Side-chain swaps in a minibinder against a Leuconostoc nuclease-like protein

The target is the Phage-Barnase-EndoU-ColicinE5/D-RelE like nuclease 4 domain-containing protein from Leuconostoc.

Target sequence, possibly a single domain: MLDSTVPFQISDIRNAYSFIKSLDGRKLVYIYLKNNKLCSLVFYITVYNLLHLTGLSYYNKFDKPGRFIKDLERKRINIDQLGEKPDGSTRLKLVVLPLLEYIVYPGVKVSDNRIVLDGHSFSSSLYVRKSLNIRSAIMLGEDCTNMSQRYLFPESLYNYKSIGSETRKKIGNTCKVLGLFSPSEKDSKLKFMSVYFISEHQGFTSDDILNFMSQVNKKLQ

Starting binder sequence: MRVTFEIIYRNNSGSINAFEFDILATSENFERVGELKERLNDDKATDEEKEAVIEELRELSRRR

Co-folded model of the target and the binder:
Amino acid sequence: MLDSTVPFQISDIRNAYSFIKSLDGRKLVYIYLKNNKLCSLVFYITVYNLLHLTGLSYYNKFDKPGRFIKDLERKRINIDQLGEKPDGSTRLKLVVLPLLEYIVYPGVKVSDNRIVLDGHSFSSSLYVRKSLNIRSAIMLGEDCTNMSQRYLFPESLYNYKSIGSETRKKIGNTCKVLGLFSPSEKDSKLKFMSVYFISEHQGFTSDDILNFMSQVNKKLQ
Amino acid sequence: MRVTFEIIYRNNSGSINAFEFDILATSENFERVGELKERLNDDKATDEEKEAVIEELRELSRRR
Repeated sequence: MLDSTVPFQISDIRNAYSFIKSLDGRKLVYIYLKNNKLCSLVFYITVYNLLHLTGLSYYNKFDKPGRFIKDLERKRINIDQLGEKPDGSTRLKLVVLPLLEYIVYPGVKVSDNRIVLDGHSFSSSLYVRKSLNIRSAIMLGEDCTNMSQRYLFPESLYNYKSIGSETRKKIGNTCKVLGLFSPSEKDSKLKFMSVYFISEHQGFTSDDILNFMSQVNKKLQ
Repeated sequence: MRVTFEIIYRNNSGSINAFEFDILATSENFERVGELKERLNDDKATDEEKEAVIEELRELSRRR
């Protein structure tokens, strides 16, 4: 049973669910600038990631989201069966869970530096913020089953303030994101990409970014 | 050349809305779309202000 002092509302969880559902498992392709070169990473999120991102247990299971999602979709979550992780991390994750939807907006940042946190190695990360004081890091795991394309998935959600100073120094090399798109299933060449944003940067025009997106998209087909 | 933009935003009741707009691929239009998306992401914006943003995106989409 959740402590009545836990600072979250079930509506925050339902809002995160509806956002993830709106992406419908689409691949999100981030175009970022590193060492004055355009780079890309491919990110994929499903509703089944949500339980892990909240840090909650459901029926004493932290890693089996099937029942959680089924009950959430039916508006039948048993509140008495929600629990916090014993390490105290759940409360910190819940504070920044509402920032998850910022991953499709300008201002998202990327690091492709390997980060070790809590004994786990993460190959990349996304960074989002609402304000200077409300920031989140989304640590990404790598899907090793695809030999030809590196697919990343959200493995852990962190409140940025909970990250130690030494790790923050390493993260401080975040890269500016110049664009974001999803491959489209539509038949037209002009509709083979759904673009979320393009943010020009000195030395990289919108045409440069769009051309690079098209090159990356062709490799994904 | 035209580019399909995907706009996902949350209205103040909490509902997710999604729209696609085909917009002429110019630096001016991309910059304006970015500004308009920032206004949609502003948690102080009213639903009327968000609707005005969507209408401006529709107008951009109608330009040849």

All structures and outcomes here are computed predictions, not measurements.

1. The first design makes the swaps V3L and I16N in the starting binder. Val3, in strand 1, rests against target Val195 and Leu210; Ile16, in strand 2, against target Ser18 and Phe19. Predicted binding is sharply reduced, with no reliable pose. Crowding at position 3 or lost hydrophobic contact at 16 could be responsible. The parent, meaning the best design so far, stays in place until a design improves on it.

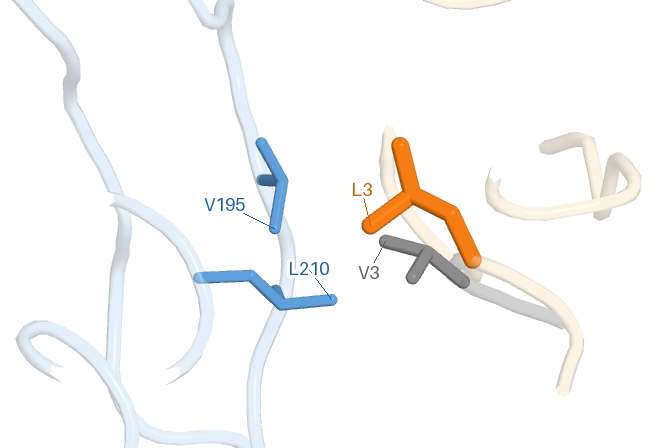
V3L overlaid on the parent's pose near target Val195 and Leu210, with the old side chain gray, the new orange and target residues blue. Only one of the repeated predictions is pictured each time, with dashes for its possible hydrogen bonds; the text follows the consensus of the predictions, so the two can differ.

2. E6F and I8E both alter strand 1. Glu6 forms a salt bridge with target Arg26, touches target Tyr196 and pairs backbones with target Val195; the Ile8 backbone hydrogen-bonds to target Tyr105. The swaps are expected to hurt badly. The binder cannot be placed confidently, so no contacts show which is responsible.

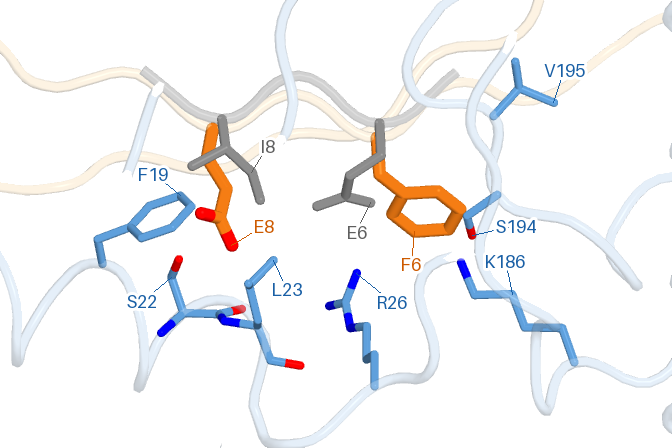
E6F and I8E on the parent's pose, near target Phe19, Arg26 and Val195.

3. V3A shortens the side chain facing target Val195 and Leu210, and E6Q neutralizes the partner of target Arg26. Predicted binding is reduced. Ala3 makes no lasting contact, while Gln6 keeps the backbone bond and packing but loses the salt bridge. Either loss may matter.

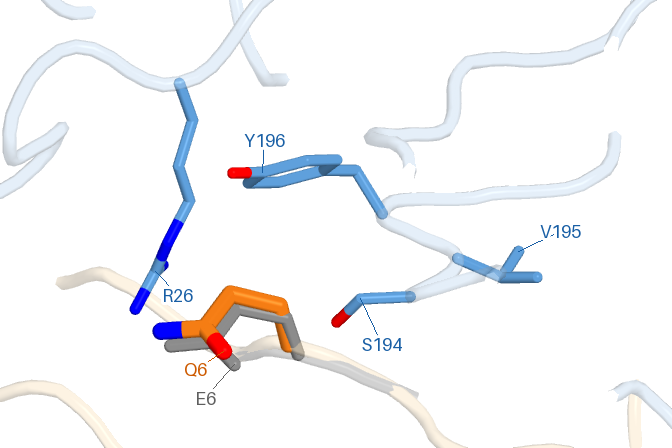
E6Q beside target Arg26, Val195 and Tyr196.

4. E6D and D43S change the acids paired with target Arg26 and Lys130, respectively. Together they are expected to hurt. Asp6 retains its contacts and adds a hydrogen bond to target Ser194, whereas Ser43, in a loop, only grazes the lysine. That lost salt bridge is a plausible cause.

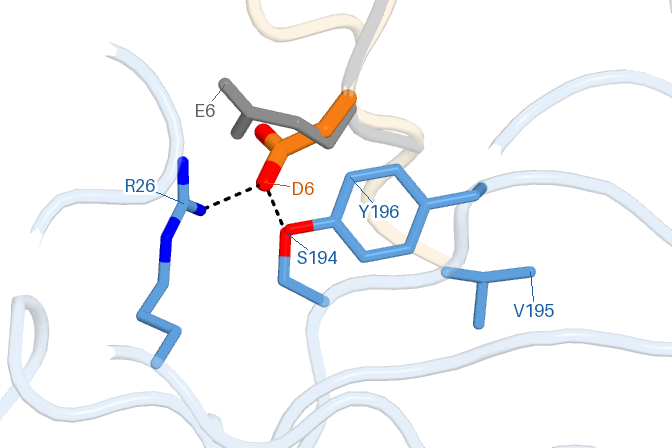
E6D beside target Arg26, Ser194 and Tyr196.

5. E6I replaces the partner of target Arg26. K37Q replaces a helix 1 lysine that touches target Tyr105 and bonds to the target backbone at Val104 and Tyr196. Predicted binding is greatly improved, and this design becomes the parent. Ile6 lies against target Ser194 and Tyr196 with its backbone pairing intact, and Gln37 keeps only the Tyr196 bond. Polar links to target Arg26, Tyr105, Lys186 and Glu200 drop away. A β-branched isoleucine may steady the paired strand, though either swap could supply the gain.

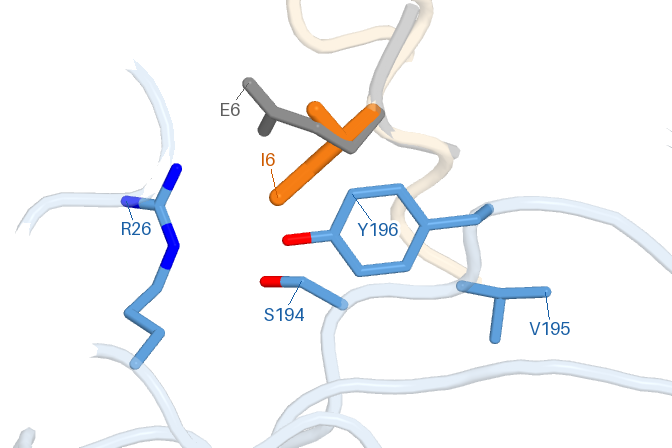
E6I among target Arg26, Ser194, Val195 and Tyr196.

6. I16L and A18E alter strand 2, where Ile16 touches target Ser18, Phe19 and Ser22, and binder Ala18 has no stable partner. The pair is expected to help and is carried forward. Leu16 contacts just Phe19, while Glu18 forms a salt bridge with target Arg26. Giving that arginine an acidic partner again may explain the gain.

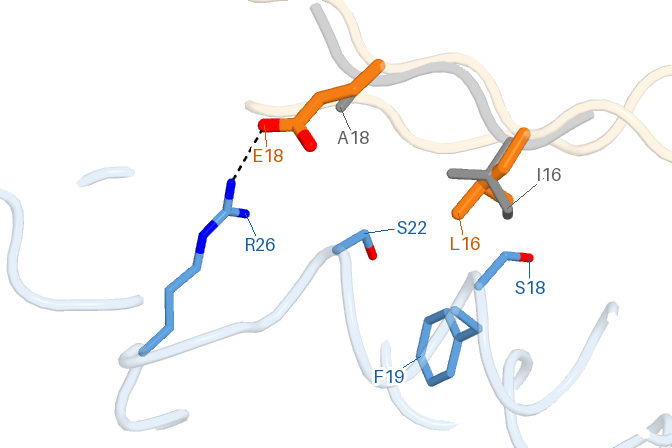
I16L and A18E facing target Ser18, Phe19, Ser22 and Arg26.

7. L16G removes the side chain on target Phe19, and L40I changes a helix residue that brushes target Tyr105. Predicted binding falls steeply. Neither new residue holds a contact. Glycine probably costs both hydrophobic packing and strand stability.

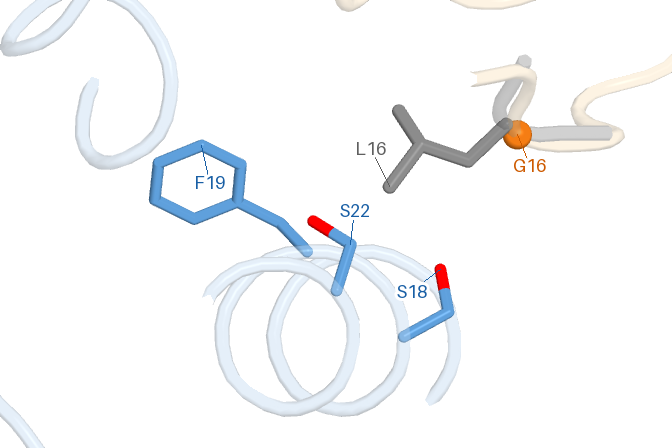
L16G opposite target Ser18, Phe19 and Ser22.

8. Y9V replaces a tyrosine that grazes target Tyr105, and L16I restores isoleucine opposite target Phe19. Predicted binding is reduced. Val9 has no persistent contact, while Ile16 touches both target Ser18 and Phe19. The contacts do not readily explain the decline.

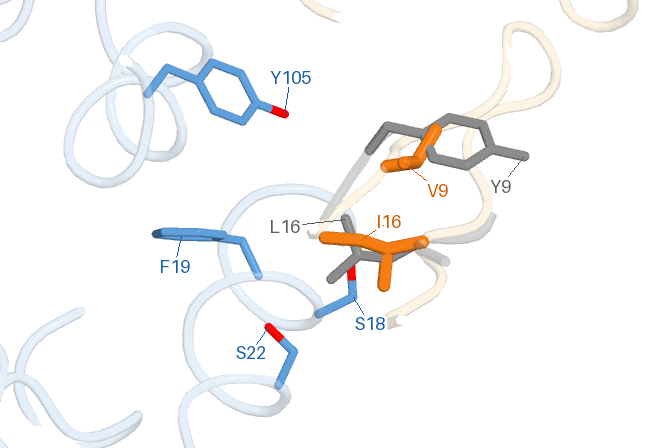
L16I and Y9V with target Ser18, Phe19 and Tyr105.

9. This design combines R10A and Q37D. Arg10, in strand 1, hydrogen-bonds to target Asn15 and Ser18 and forms a salt bridge with target Glu101; Gln37 bonds to the backbone of target Tyr196. The swaps are expected to hurt severely, and no dependable pose emerges. Alanine cannot sustain the arginine's network, and aspartate may be a poor partner for that backbone.

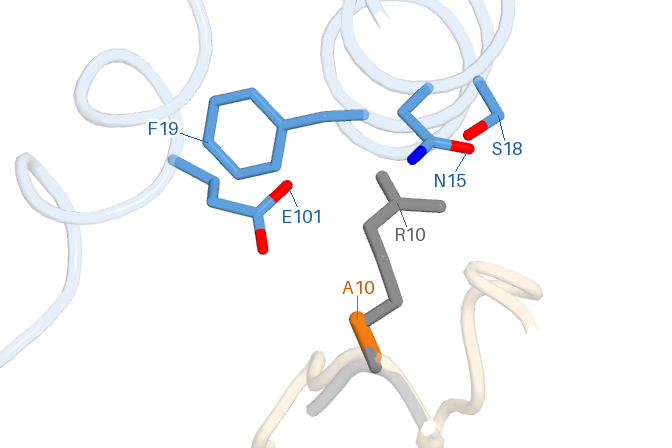
R10A on the parent's pose, near target Asn15, Ser18 and Glu101.

10. L16S and D43Q change the residues meeting target Phe19 and Lys130. Predicted binding is much reduced. Ser16 engages target Ser18 instead, Gln43 hydrogen-bonds to target Tyr102, and binder Arg10 loses bonds to target Asn15 and Ser18. The new polar contacts apparently cannot repay the lost packing, salt bridge and hydrogen bonds.

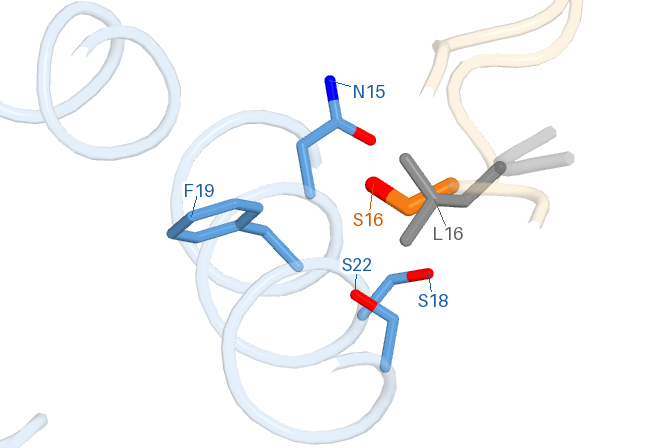
L16S near target Asn15, Ser18 and Phe19.

11. R10H and S27H replace the arginine spanning target Asn15, Ser18 and Glu101 and a helix serine that, in this parent, bonds to target Glu200. A large loss of binding is predicted. The histidines keep hydrogen bonds to all these partners, but the Glu101 salt bridge disappears. Since histidine is mostly neutral, this suggests that charge matters at position 10.

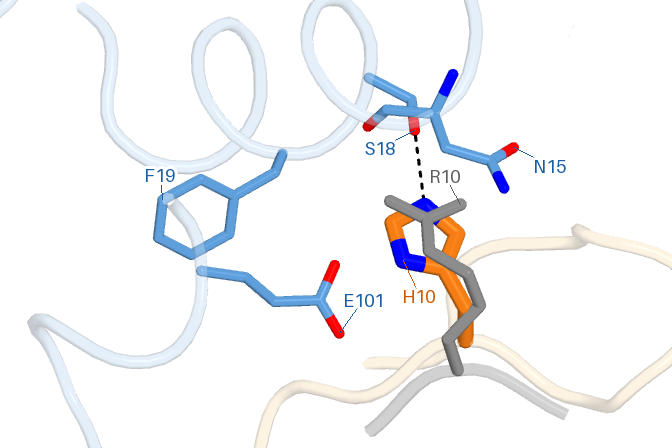
R10H among target Asn15, Ser18 and Glu101.

12. R10Q changes the same arginine, and L40F enlarges the residue skimming target Tyr105. Predicted binding is strongly reduced, and the binder's placement becomes uncertain. Glutamine lacks arginine's charge and reach, although the bulkier Phe40 may contribute.

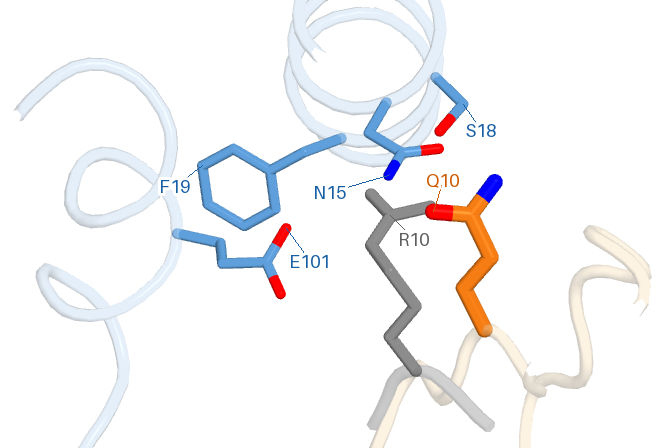
R10Q on the parent's pose, near target Asn15, Ser18 and Glu101.

13. M1Q alters the binder's first residue, lightly touching target Leu210, while R10N shortens the partner of target Asn15, Ser18 and Glu101. The pair is expected to hurt greatly. Gln1 remains peripheral, and Asn10 holds only a hydrogen bond to Glu101. The dismantled arginine network is the likelier cause.

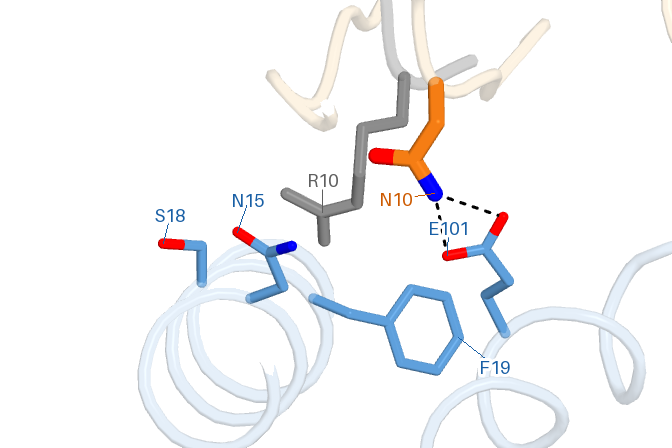
R10N with target Asn15, Ser18 and Glu101.

14. N17Y changes a strand 2 residue without a regular partner, and N41K a helix residue resting on target Tyr105. Predicted binding is improved, making this the new parent. Tyr17 still has no steady contact, but Lys41 lies against target Tyr102 and Tyr105. Binder Ile8 and Gln37 also gain packing on target Phe19 and Tyr105, respectively. Lysine's long, cationic side chain plausibly suits the aromatic rings, though Tyr17 could help indirectly.

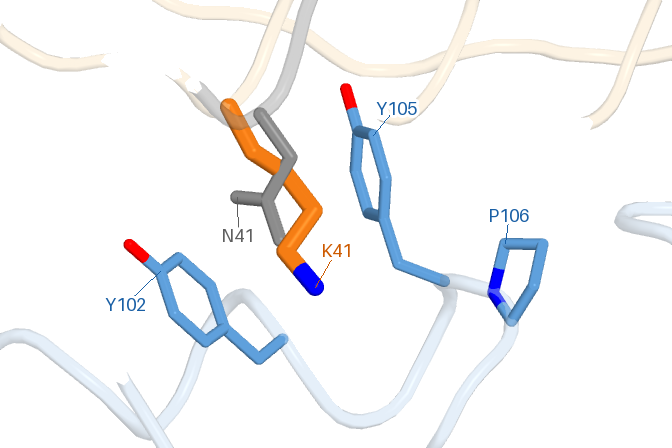
N41K beside target Tyr102, Tyr105 and Pro106.

15. E18Q neutralizes the partner of target Arg26, and L40W enlarges the residue at the edge of target Tyr105. Predicted binding drops sharply. Gln18 only brushes target Ser22 and Arg26, Trp40 stays marginal, and binder Phe5, Ser27 and Gln37 lose contacts. The broken salt bridge probably matters, and tryptophan's bulk may disturb the fit.

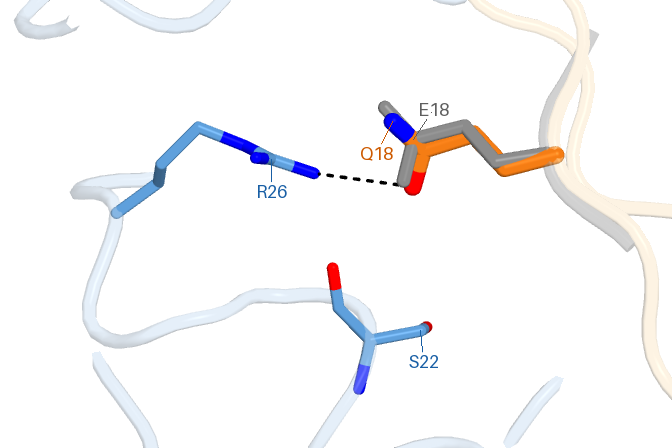
E18Q opposite target Ser22 and Arg26.

16. V3N and F30H introduce polar side chains where Val3 meets target Val195 and Leu210, and helix residue Phe30 meets target Ile198, Ser206 and Leu210. They are expected to hurt badly, leaving no trustworthy pose. This largely hydrophobic patch probably offers polar groups little in exchange for shedding water.

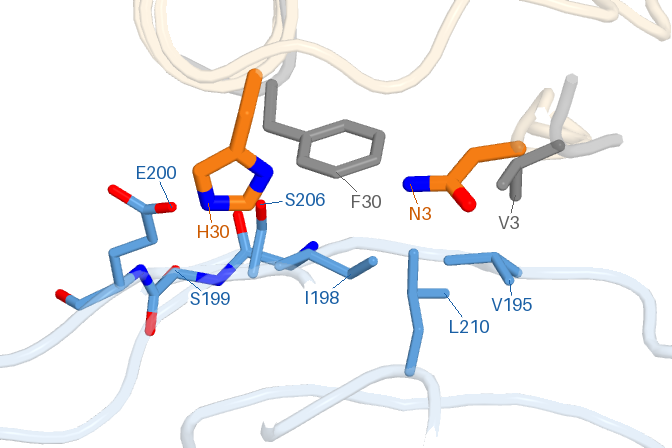
F30H and V3N on the parent's pose, near target Val195, Ile198, Ser206 and Leu210.

17. I6R and Y9D add charges to strand 1, where Ile6 contacts target Ser194, Val195 and Tyr196, and Tyr9 skims target Tyr105. Predicted binding is greatly reduced, with no settled pose. Arg6 might repel nearby target Arg26, and aspartate might destabilize the strand.

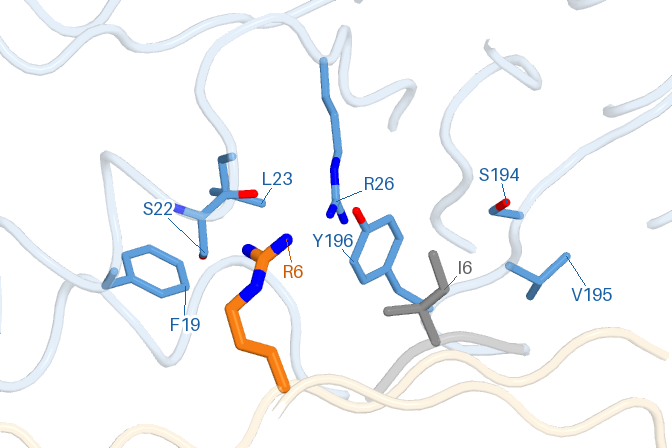
I6R on the parent's pose, near target Arg26, Ser194 and Tyr196.

18. V3Y enlarges the residue against target Val195 and Leu210, and T4L changes one whose backbone pairs with that valine. Predicted binding is essentially unchanged, so the parent is kept. Tyr3 retains the packing and also reaches target Met193, while Leu4 preserves the backbone bond. There appears to be room for larger side chains here, without a clear benefit.

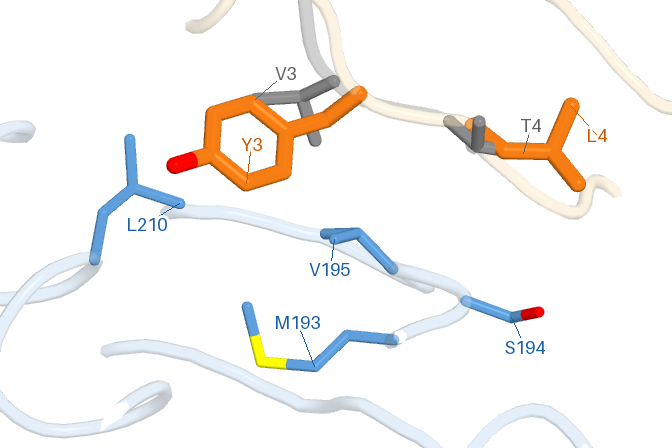
V3Y and T4L along target Met193, Val195 and Leu210.

The best overall is design 14, which carries E6I, I16L, N17Y, A18E, K37Q and N41K. Its modelled interface is confident, and its predicted binding is greatly improved over the start.

Final sequence: MRVTFIIIYRNNSGSLYEFEFDILATSENFERVGELQERLKDDKATDEEKEAVIEELRELSRRR

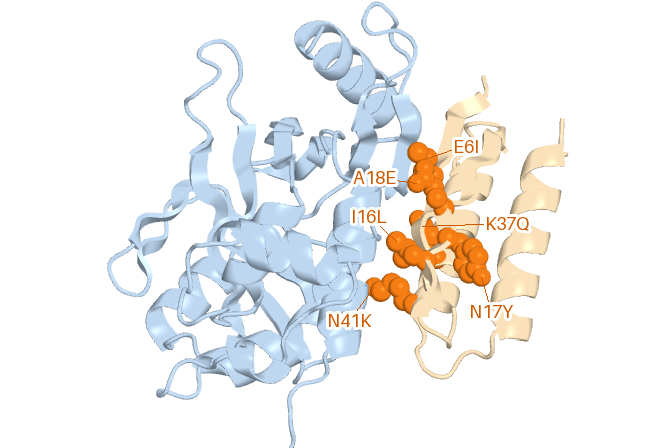
The final complex, with the target pale blue, the binder pale orange and side chains that differ from the start as orange spheres.

The predictions favor a binder strand that pairs with target Val195 through the backbone of positions 4 and 6, supported by hydrophobic packing. Binder Val3, Phe5, Ile6 and Phe30 cover the target strand from Ser194 to Ile198 and nearby Leu210, while binder Ile8 and Leu16 cover target Phe19.

Around this core, they favor matched charges: binder Arg10 for target Glu101, with hydrogen bonds to target Asn15 and Ser18; binder Glu18 for target Arg26; and binder Asp43 for target Lys130. On the binder's helix, Ser27 bonds to target Glu200, Gln37 bonds to the backbone of target Tyr196, and Lys41 lies against target Tyr102 and Tyr105.

The predictions disfavor designs that replace Arg10, neutralize position 18 or 43, put glycine or a small polar residue at 16, or make 3 and 30 polar together. Aromatic residues at 40, phenylalanine or arginine at 6, and acids at 8, 9 or 37 also appear only in poorer designs. Because every design changes two residues, each single-position preference remains an inference.